Fitting a minibinder to the SOCS box of SPSB1

A protein surface rich in leucine, valine, alanine and proline offers a partner few directional interactions, so recognition depends largely on burying nonpolar side chains without leaving gaps or forcing clashes. The site considered here poses that problem. It is a stretch of short helices and loops near the C-terminus of SPRY domain-containing SOCS box protein 1 (SPSB1), and the binder is a helical protein of 72 residues. All the structures and outcomes that follow are computed, and none has been tested in the laboratory.

The target sequence: MGQKVTGGIKTVDMRDPTYRPLKQELQGLDYCKPTRLDLLLDMPPVSYDVQLLHSWNNNDRSLNVFVKEDDKLIFHRHPVAQSTDAIRGKVGYTRGLHVWQITWAMRQRGTHAVVGVATADAPLHSVGYTTLVGNNHESWGWDLGRNRLYHDGKNQPSKTYPAFLEPDETFIVPDSFLVALDMDDGTLSFIVDGQYMGVAFRGLKGKKLYPVVSAVWGHCEIRMRYLNGLDPEPLPLMDLCRRSVRLALGKERLGAIPALPLPASLKAYLLYQ

The starting binder: DELKEFAKKMYKKAKQKMKEKGKDVKELDKLYEMAKKSDSELDWAMFRLFAWVKVINDKPLDLFEEFYKEFQ

In silico complex, binder last:
Amino acid sequence: MGQKVTGGIKTVDMRDPTYRPLKQELQGLDYCKPTRLDLLLDMPPVSYDVQLLHSWNNNDRSLNVFVKEDDKLIFHRHPVAQSTDAIRGKVGYTRGLHVWQITWAMRQRGTHAVVGVATADAPLHSVGYTTLVGNNHESWGWDLGRNRLYHDGKNQPSKTYPAFLEPDETFIVPDSFLVALDMDDGTLSFIVDGQYMGVAFRGLKGKKLYPVVSAVWGHCEIRMRYLNGLDPEPLPLMDLCRRSVRLALGKERLGAIPALPLPASLKAYLLYQ
Amino acid sequence: DELKEFAKKMYKKAKQKMKEKGKDVKELDKLYEMAKKSDSELDWAMFRLFAWVKVINDKPLDLFEEFYKEFQ
Repeated sequence: MGQKVTGGIKTVDMRDPTYRPLKQELQGLDYCKPTRLDLLLDMPPVSYDVQLLHSWNNNDRSLNVFVKEDDKLIFHRHPVAQSTDAIRGKVGYTRGLHVWQITWAMRQRGTHAVVGVATADAPLHSVGYTTLVGNNHESWGWDLGRNRLYHDGKNQPSKTYPAFLEPDETFIVPDSFLVALDMDDGTLSFIVDGQYMGVAFRGLKGKKLYPVVSAVWGHCEIRMRYLNGLDPEPLPLMDLCRRSVRLALGKERLGAIPALPLPASLKAYLLYQ
Repeated sequence: DELKEFAKKMYKKAKQKMKEKGKDVKELDKLYEMAKKSDSELDWAMFRLFAWVKVINDKPLDLFEEFYKEFQ
């Protein structure tokens, strides 16, 4: 069984080896990566310089957080009581498919740990402990502890995410996971331990959206690492074929490509060189 | 042109194998039509490799042995 029961609440953990029966359910259409996302995730990650261009914006934050000088992909929250604090990324996306990794240690999440996207107008501070990201019409957030989606939360009900969770279940969100923002289809989704968790939010087309988190835990440190982006142009034959070939060979066999009796240019292409 | 003929042969073989297993051939057909519009030898070589992968997709294989048989 991939679940633990504590006080009548079942814990769902993707890393539990006994979780295999739920994995069959996760083979359904809603949990299969879209083609463009699958290809993007197979691409080599962007350089550190590109990661910095997309990192947390030290000039667009609550005054109670700051970007670390010794690791500019991380922001740190001061231990301020009765405060919920947020920061936006440097880039607002209007087009393309974008994926970034959030690293947020479970013991540093506290009662309200929310990851999502926001417009430039979303508030970045509130008094008290709230789902600040998602508690207004300018932000969309996944509460990592409650497994709930919030948007315009004062006026709209939250939704369960991942959608497969039963009311008596709690999904374990690991320290690191991916956020996928598709500005061309207008969707926000999450990937946990390589598993596509389905579409979290729709209706995002035409907006300018920034990565955002909101936090309540003193001295928490949250890393954002931009992985890659794809423009909306149709994928060329070479890219579609490359992904299919690499998938069929499998990750462990990619190192054998140089030894194959293929033209050097084709081998280089298959290896992203 | 030999490359194009090899790729067309592999496409037909892949299509037959996929139909025999009840698999959808829409992606294969789409990529073949894209290859036909291309003047690039690299596009045709990549498509041939893709089609070959579809031929062997469901087999437990020594990939090196099968590769040398096909792509000498």

At the start, the binder's second helix lays Leu31 and Met34 against the target's Leu237 and Leu240. Its third helix crosses the middle of the site with Leu42, Asp43, Met46, Leu49, Phe50 and Val53. Its fourth brings Phe64, Phe67, Tyr68 and Phe71 to the target's segment from Ala256 to Leu262. Each step makes one or more swaps in the running best, initially this design, and is ranked against it.

The first step puts lysine in place of the binder's Tyr68, and the design ranks about the same. The tyrosine donates a hydrogen bond to the backbone of the target's Ala259 and rests against Pro261, whereas the lysine forms no lasting contact. Since both interactions can be given up with no clear cost, they are probably peripheral. The starting design remains the running best.

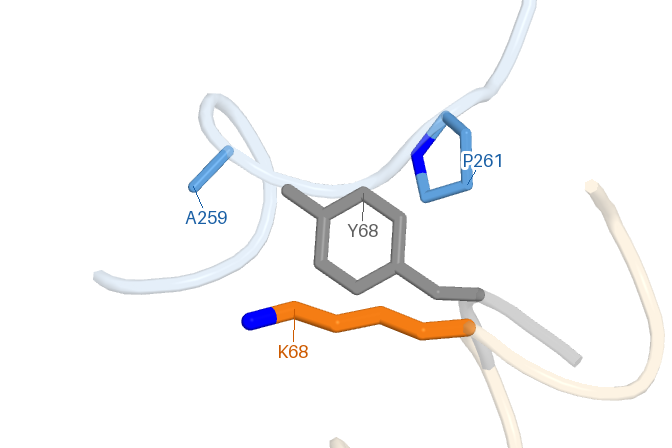
Lysine (orange) in place of the binder's Tyr68 (gray), with the target's Ala259 and Pro261 in blue. Here and below, any dashes link polar atoms that lie close in one sampled model; only those that persist from model to model count as bonds in the text.

With aspartate in place of Lys54, the design ranks far lower. The lysine only grazes the target's Ser244, yet the variant has no reliably predicted position on the target. So slight a contact does not explain the loss. Reversing the charge may upset the local electrostatics, or aspartate, a poor helix former, may weaken the third helix. Lys54 stays.

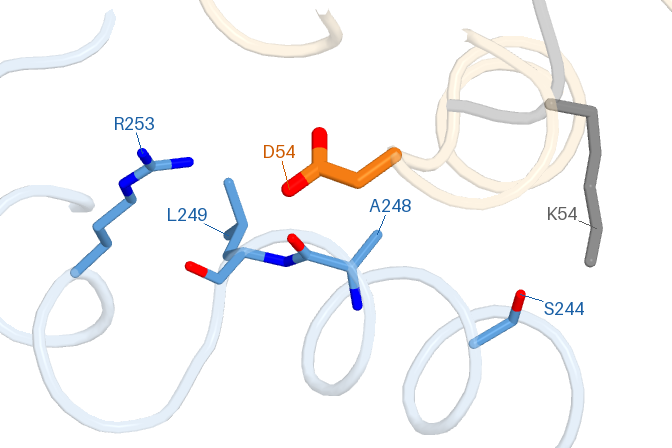
Aspartate in place of Lys54, superposed on the earlier pose near the target's Ser244, Ala248, Leu249 and Arg253.

Leucine in place of Ala35, together with glutamine in place of Lys54, ranks far lower. In the running best, Ala35 just brushes the target's Leu237, and after the swaps the arrangement of the complex is uncertain. Leucine may need more room than the alanine occupies, but the lysine is also gone, so the effects cannot be separated. Neither swap is kept.

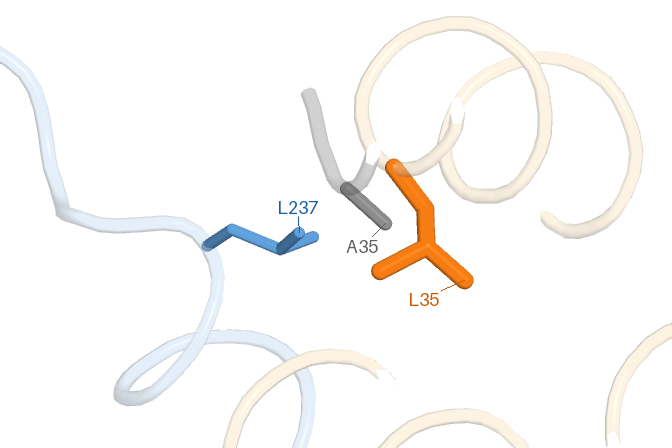
Leucine in place of Ala35, beside the target's Leu237.

The next step, asparagine in place of Met34, ranks far lower. Methionine lies against the target's Leu237 and Leu240, while the asparagine variant finds no dependable binding mode. A short, polar amide is a poor partner for leucines, because it gives up hydrogen bonds to water and receives none in return. That mismatch is the likely cause, and Met34 is retained.

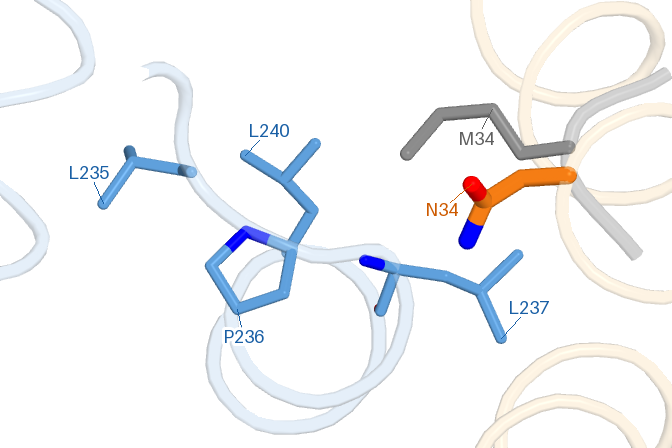
Asparagine in place of Met34, superposed on the earlier pose with the target's Leu235, Pro236, Leu237 and Leu240.

Tryptophan in place of Leu31 gives a design that ranks far lower. Leu31 meets the same target leucines as Met34, and with tryptophan the binder can no longer be placed with confidence. Both side chains are hydrophobic, so the difficulty is probably steric: a broad, rigid indole may hold the second helix away from a surface that leucine fits closely. The swap is dropped.

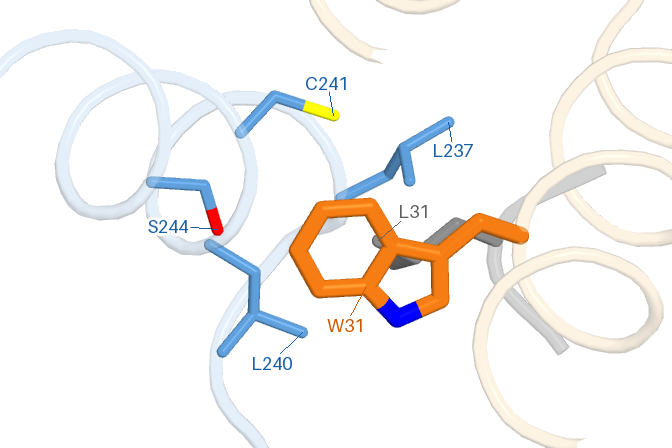
Tryptophan in place of Leu31, with the target's Leu237, Leu240, Cys241 and Ser244.

On the fourth helix, tyrosine in place of Phe67 ranks lower. Either ring contacts the target's Leu260, Pro261 and Leu262. Elsewhere, the binder's Met46 picks up Leu237 and its Val53 loses Val245. The local contacts do not account for the drop, although the added hydroxyl may be poorly satisfied in such nonpolar surroundings. The running best is unchanged.

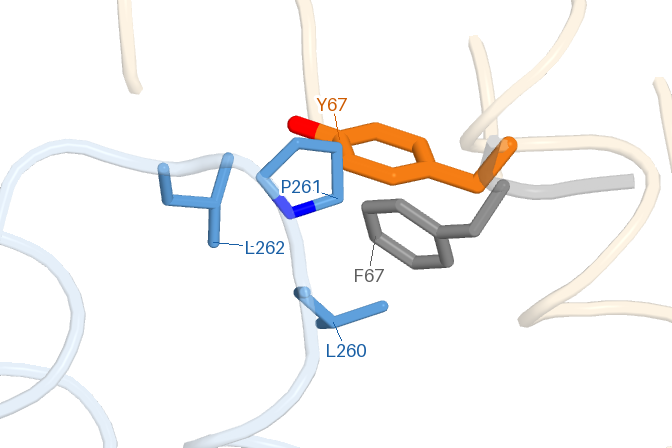
Tyrosine in place of Phe67, against the target's Leu260, Pro261 and Leu262.

Isoleucine in place of Phe67 ranks higher. It keeps the contacts with the target's Leu260 and Pro261 but gives up Leu262. Meanwhile the binder's Leu63 reaches Ala248 and its Phe64 reaches Arg253, which suggests that a smaller side chain lets the fourth helix settle more favorably. Val53 again loses Val245, so that loss, shared with the tyrosine variant, cannot be what distinguishes them. The Ile67 design becomes the running best.

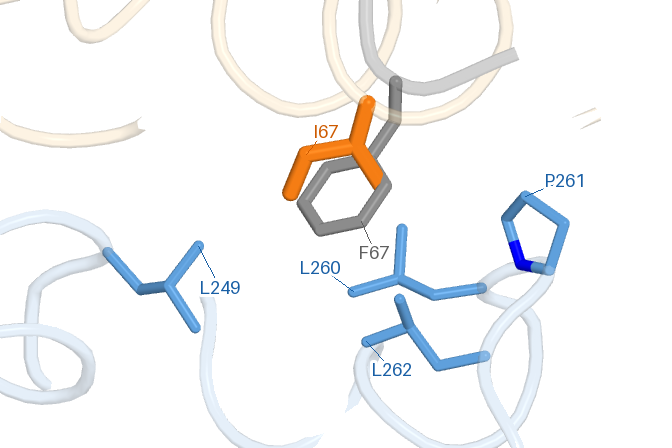
Isoleucine in place of Phe67, among the target's Leu249, Leu260, Pro261 and Leu262.

When tryptophan goes in place of Phe71, the design ranks far lower. Phenylalanine contacts the target's Leu262, and tryptophan keeps that contact while extending to Pro261. The contacts alone give no reason for the fall, though the larger ring might disturb how the helix sits. Touching more of the target does not guarantee a better rank, and Phe71 remains.

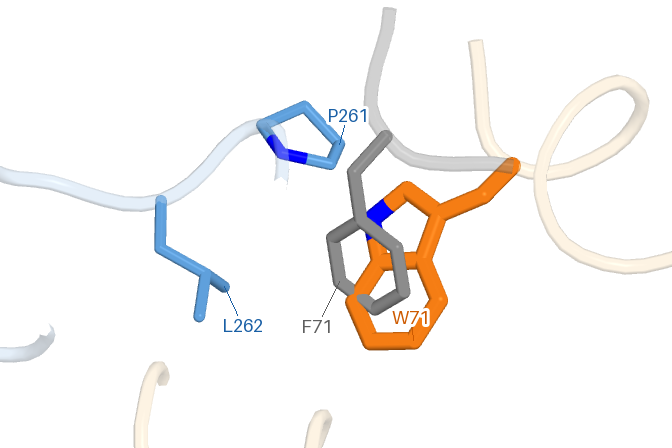
Tryptophan in place of Phe71, with the earlier binder superposed on the new pose beside the target's Pro261 and Leu262.

Arginine in place of Met46, paired with methionine in place of Ile67, ranks far lower. Met46 occupies a pocket formed by the target's Met238, Cys241, Arg242, Leu266, Tyr269 and Leu270, and Ile67 lies on Leu260 and Pro261. The variant has no well-defined pose. Burying a positive charge in a largely nonpolar pocket beside Arg242 should be costly, but Met67 may also contribute. Both swaps are discarded.

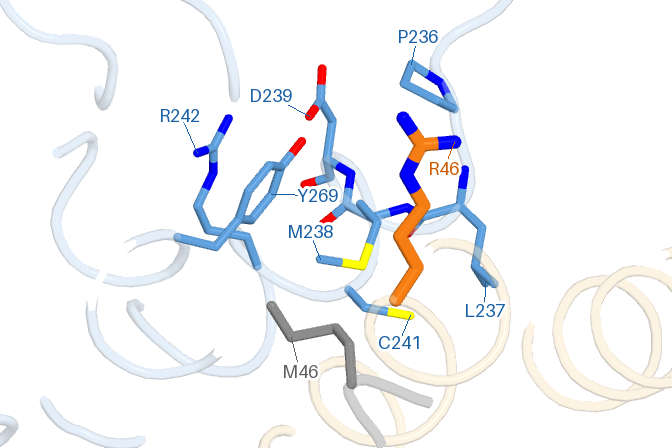
Arginine in place of Met46, superposed on the earlier pose among target residues including Met238, Cys241, Arg242 and Tyr269.

A step combining isoleucine in place of Asp43 with tyrosine in place of Lys54 ranks far lower. In the running best, Asp43 lies against the target's Leu237 and Met238, and Lys54 skims Ser244. Isoleucine might seem the better match for those nonpolar neighbors, yet the variant cannot be positioned reliably. Every design lacking Lys54 has fallen sharply, so this result says little about isoleucine itself. The running best stands.

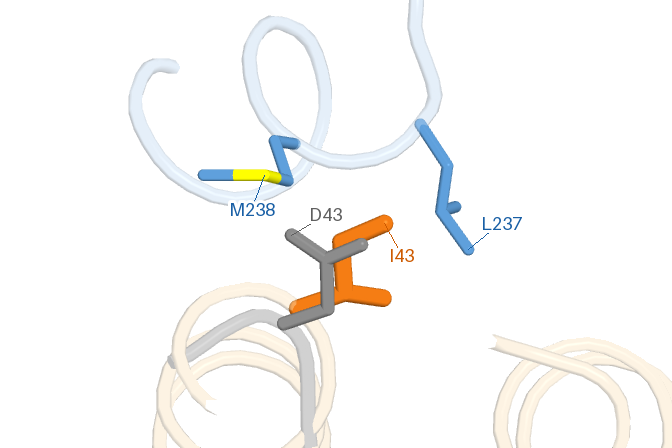
Isoleucine in place of Asp43, next to the target's Leu237 and Met238.

With leucine in place of Met46 and tyrosine in place of Leu63, the design ranks far lower. Before the swaps, Met46 fills its pocket and Leu63 covers the target's Ala248 and Leu249; afterward, no convincing complex is predicted. Branched leucine may be unable to follow the path of a slender, flexible methionine, or tyrosine may be too large at position 63. The pair leaves this open, and neither is adopted.

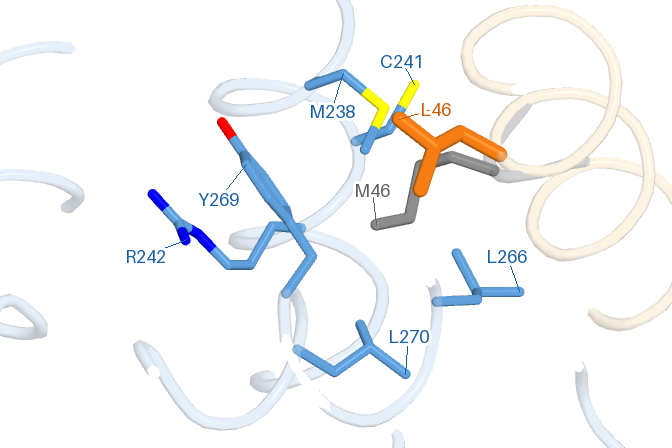
Leucine in place of Met46, superposed on the earlier pose with the target's Met238, Cys241, Arg242, Leu266, Tyr269 and Leu270.

Valine in place of Leu42, along with tyrosine in place of Phe71, ranks far lower. Leu42 sits against the target's Met238, Ser265 and Leu266, and Phe71 against Leu262, but the variant's placement is unresolved. Valine has less reach and less helical preference than leucine, while tyrosine brings a hydroxyl to a nonpolar contact. Either could be responsible, and both are set aside.

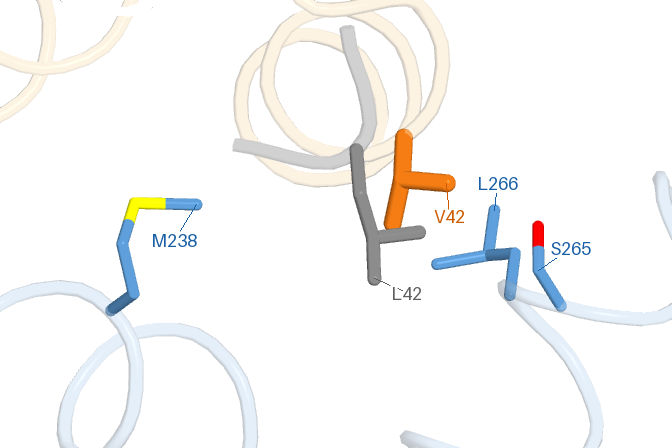
Valine in place of Leu42, facing the target's Met238, Ser265 and Leu266.

Phenylalanine in place of Leu42 and valine in place of Phe71 together rank far lower. The same target contacts are at stake, and again no trustworthy pose emerges. A ring may crowd the space beside Met238 and Leu266, or valine may fall short of Leu262. The running best keeps Leu42 and Phe71.

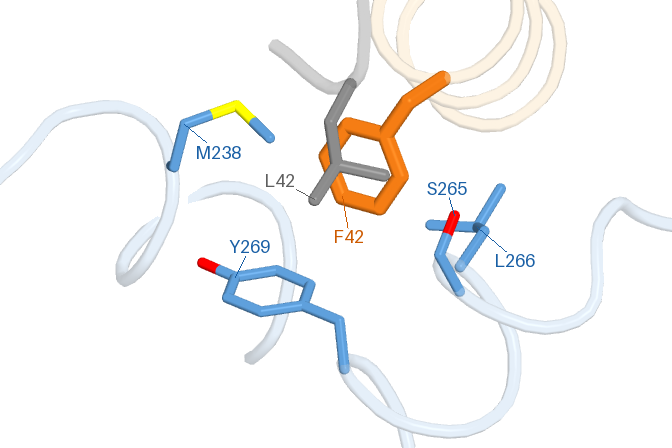
Phenylalanine in place of Leu42, with the target's Met238, Ser265, Leu266 and Tyr269.

On its own, tyrosine in place of Leu42 ranks far lower. The leucine's contacts with the target's Met238, Ser265 and Leu266 give way to an ill-defined complex, and here the loss can be assigned to position 42. Together with the valine and phenylalanine variants, it suggests a space closely matched to leucine, although only tyrosine is tested alone. Leu42 stays.

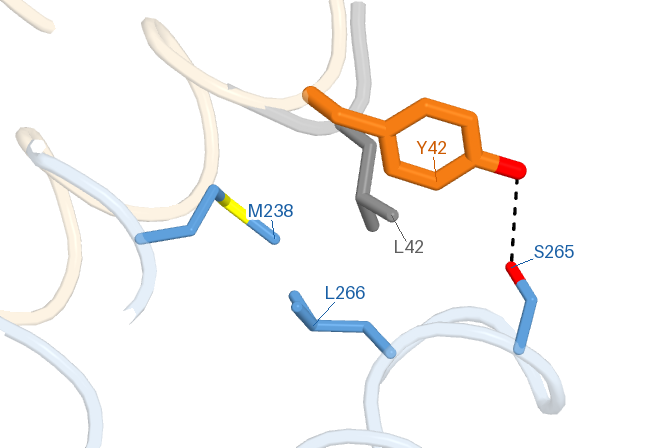
Tyrosine in place of Leu42, beside the target's Met238, Ser265 and Leu266.

Alanine in place of Met10, combined with isoleucine in place of Leu63, ranks higher. Position 10, in the binder's first helix, has no persistent contact with the target before or after. Isoleucine covers the target's Ala248 and Leu249 just as leucine does, and the binder's Leu49 now reaches Leu262. The gain could come from the altered branching at position 63, from repacking within the binder around Ala10, or from both. The two swaps are carried forward.

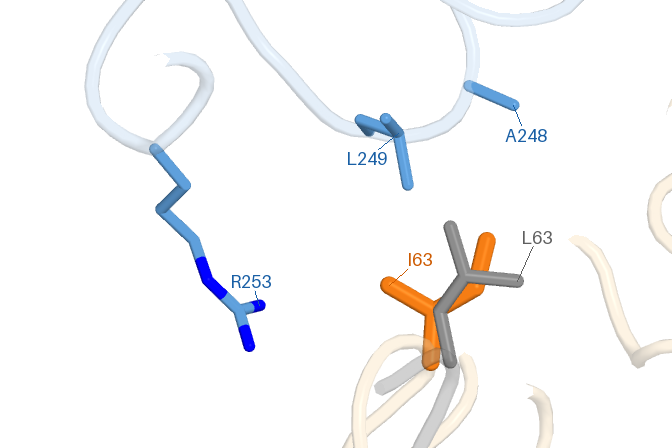
Isoleucine in place of Leu63, near the target's Ala248, Leu249 and Arg253.

This design, with Ala10, Ile63 and Ile67, is the best overall and ranks far higher than the start. Its interface is predicted with confidence and includes a salt bridge between the binder's Asp62 and the target's Arg253.

The final binder: DELKEFAKKAYKKAKQKMKEKGKDVKELDKLYEMAKKSDSELDWAMFRLFAWVKVINDKPLDIFEEIYKEFQ

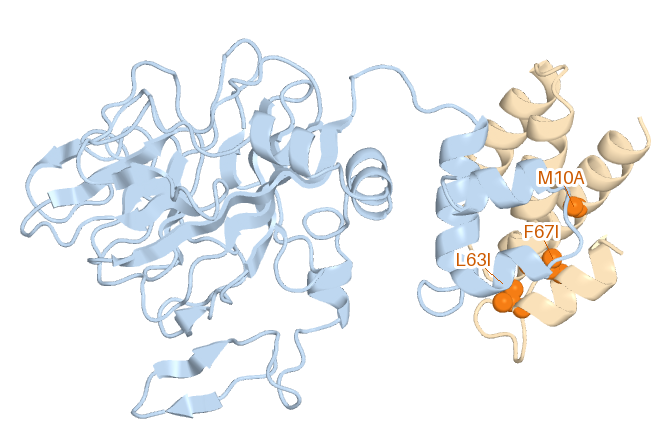
The final complex, with the target in pale blue, the binder in pale orange and the side chains that differ from the start as orange spheres.

For this target, the predictions favor nonpolar side chains of closely matched size. At the center, the binder's Met46 fills the pocket around the target's Cys241 and Tyr269, supported by Leu42 on Met238 and Leu266, and by Leu49 and Phe50, which are never varied. On one flank, the target's Leu237 is best served by the binder's Leu31 and Met34. On the other, the predictions favor isoleucine over an aromatic ring at binder position 67, against Leu260, with an aliphatic residue at 63 and phenylalanines at 64 and 71. Position 68 tolerates lysine, whereas Lys54 is best kept despite its slight contact. The clearest things to avoid are tryptophan at 31 or 71, tyrosine at 42 or 67, asparagine at 34 and aspartate at 54. Replacing Met46 also looks risky, though that evidence comes only from paired swaps.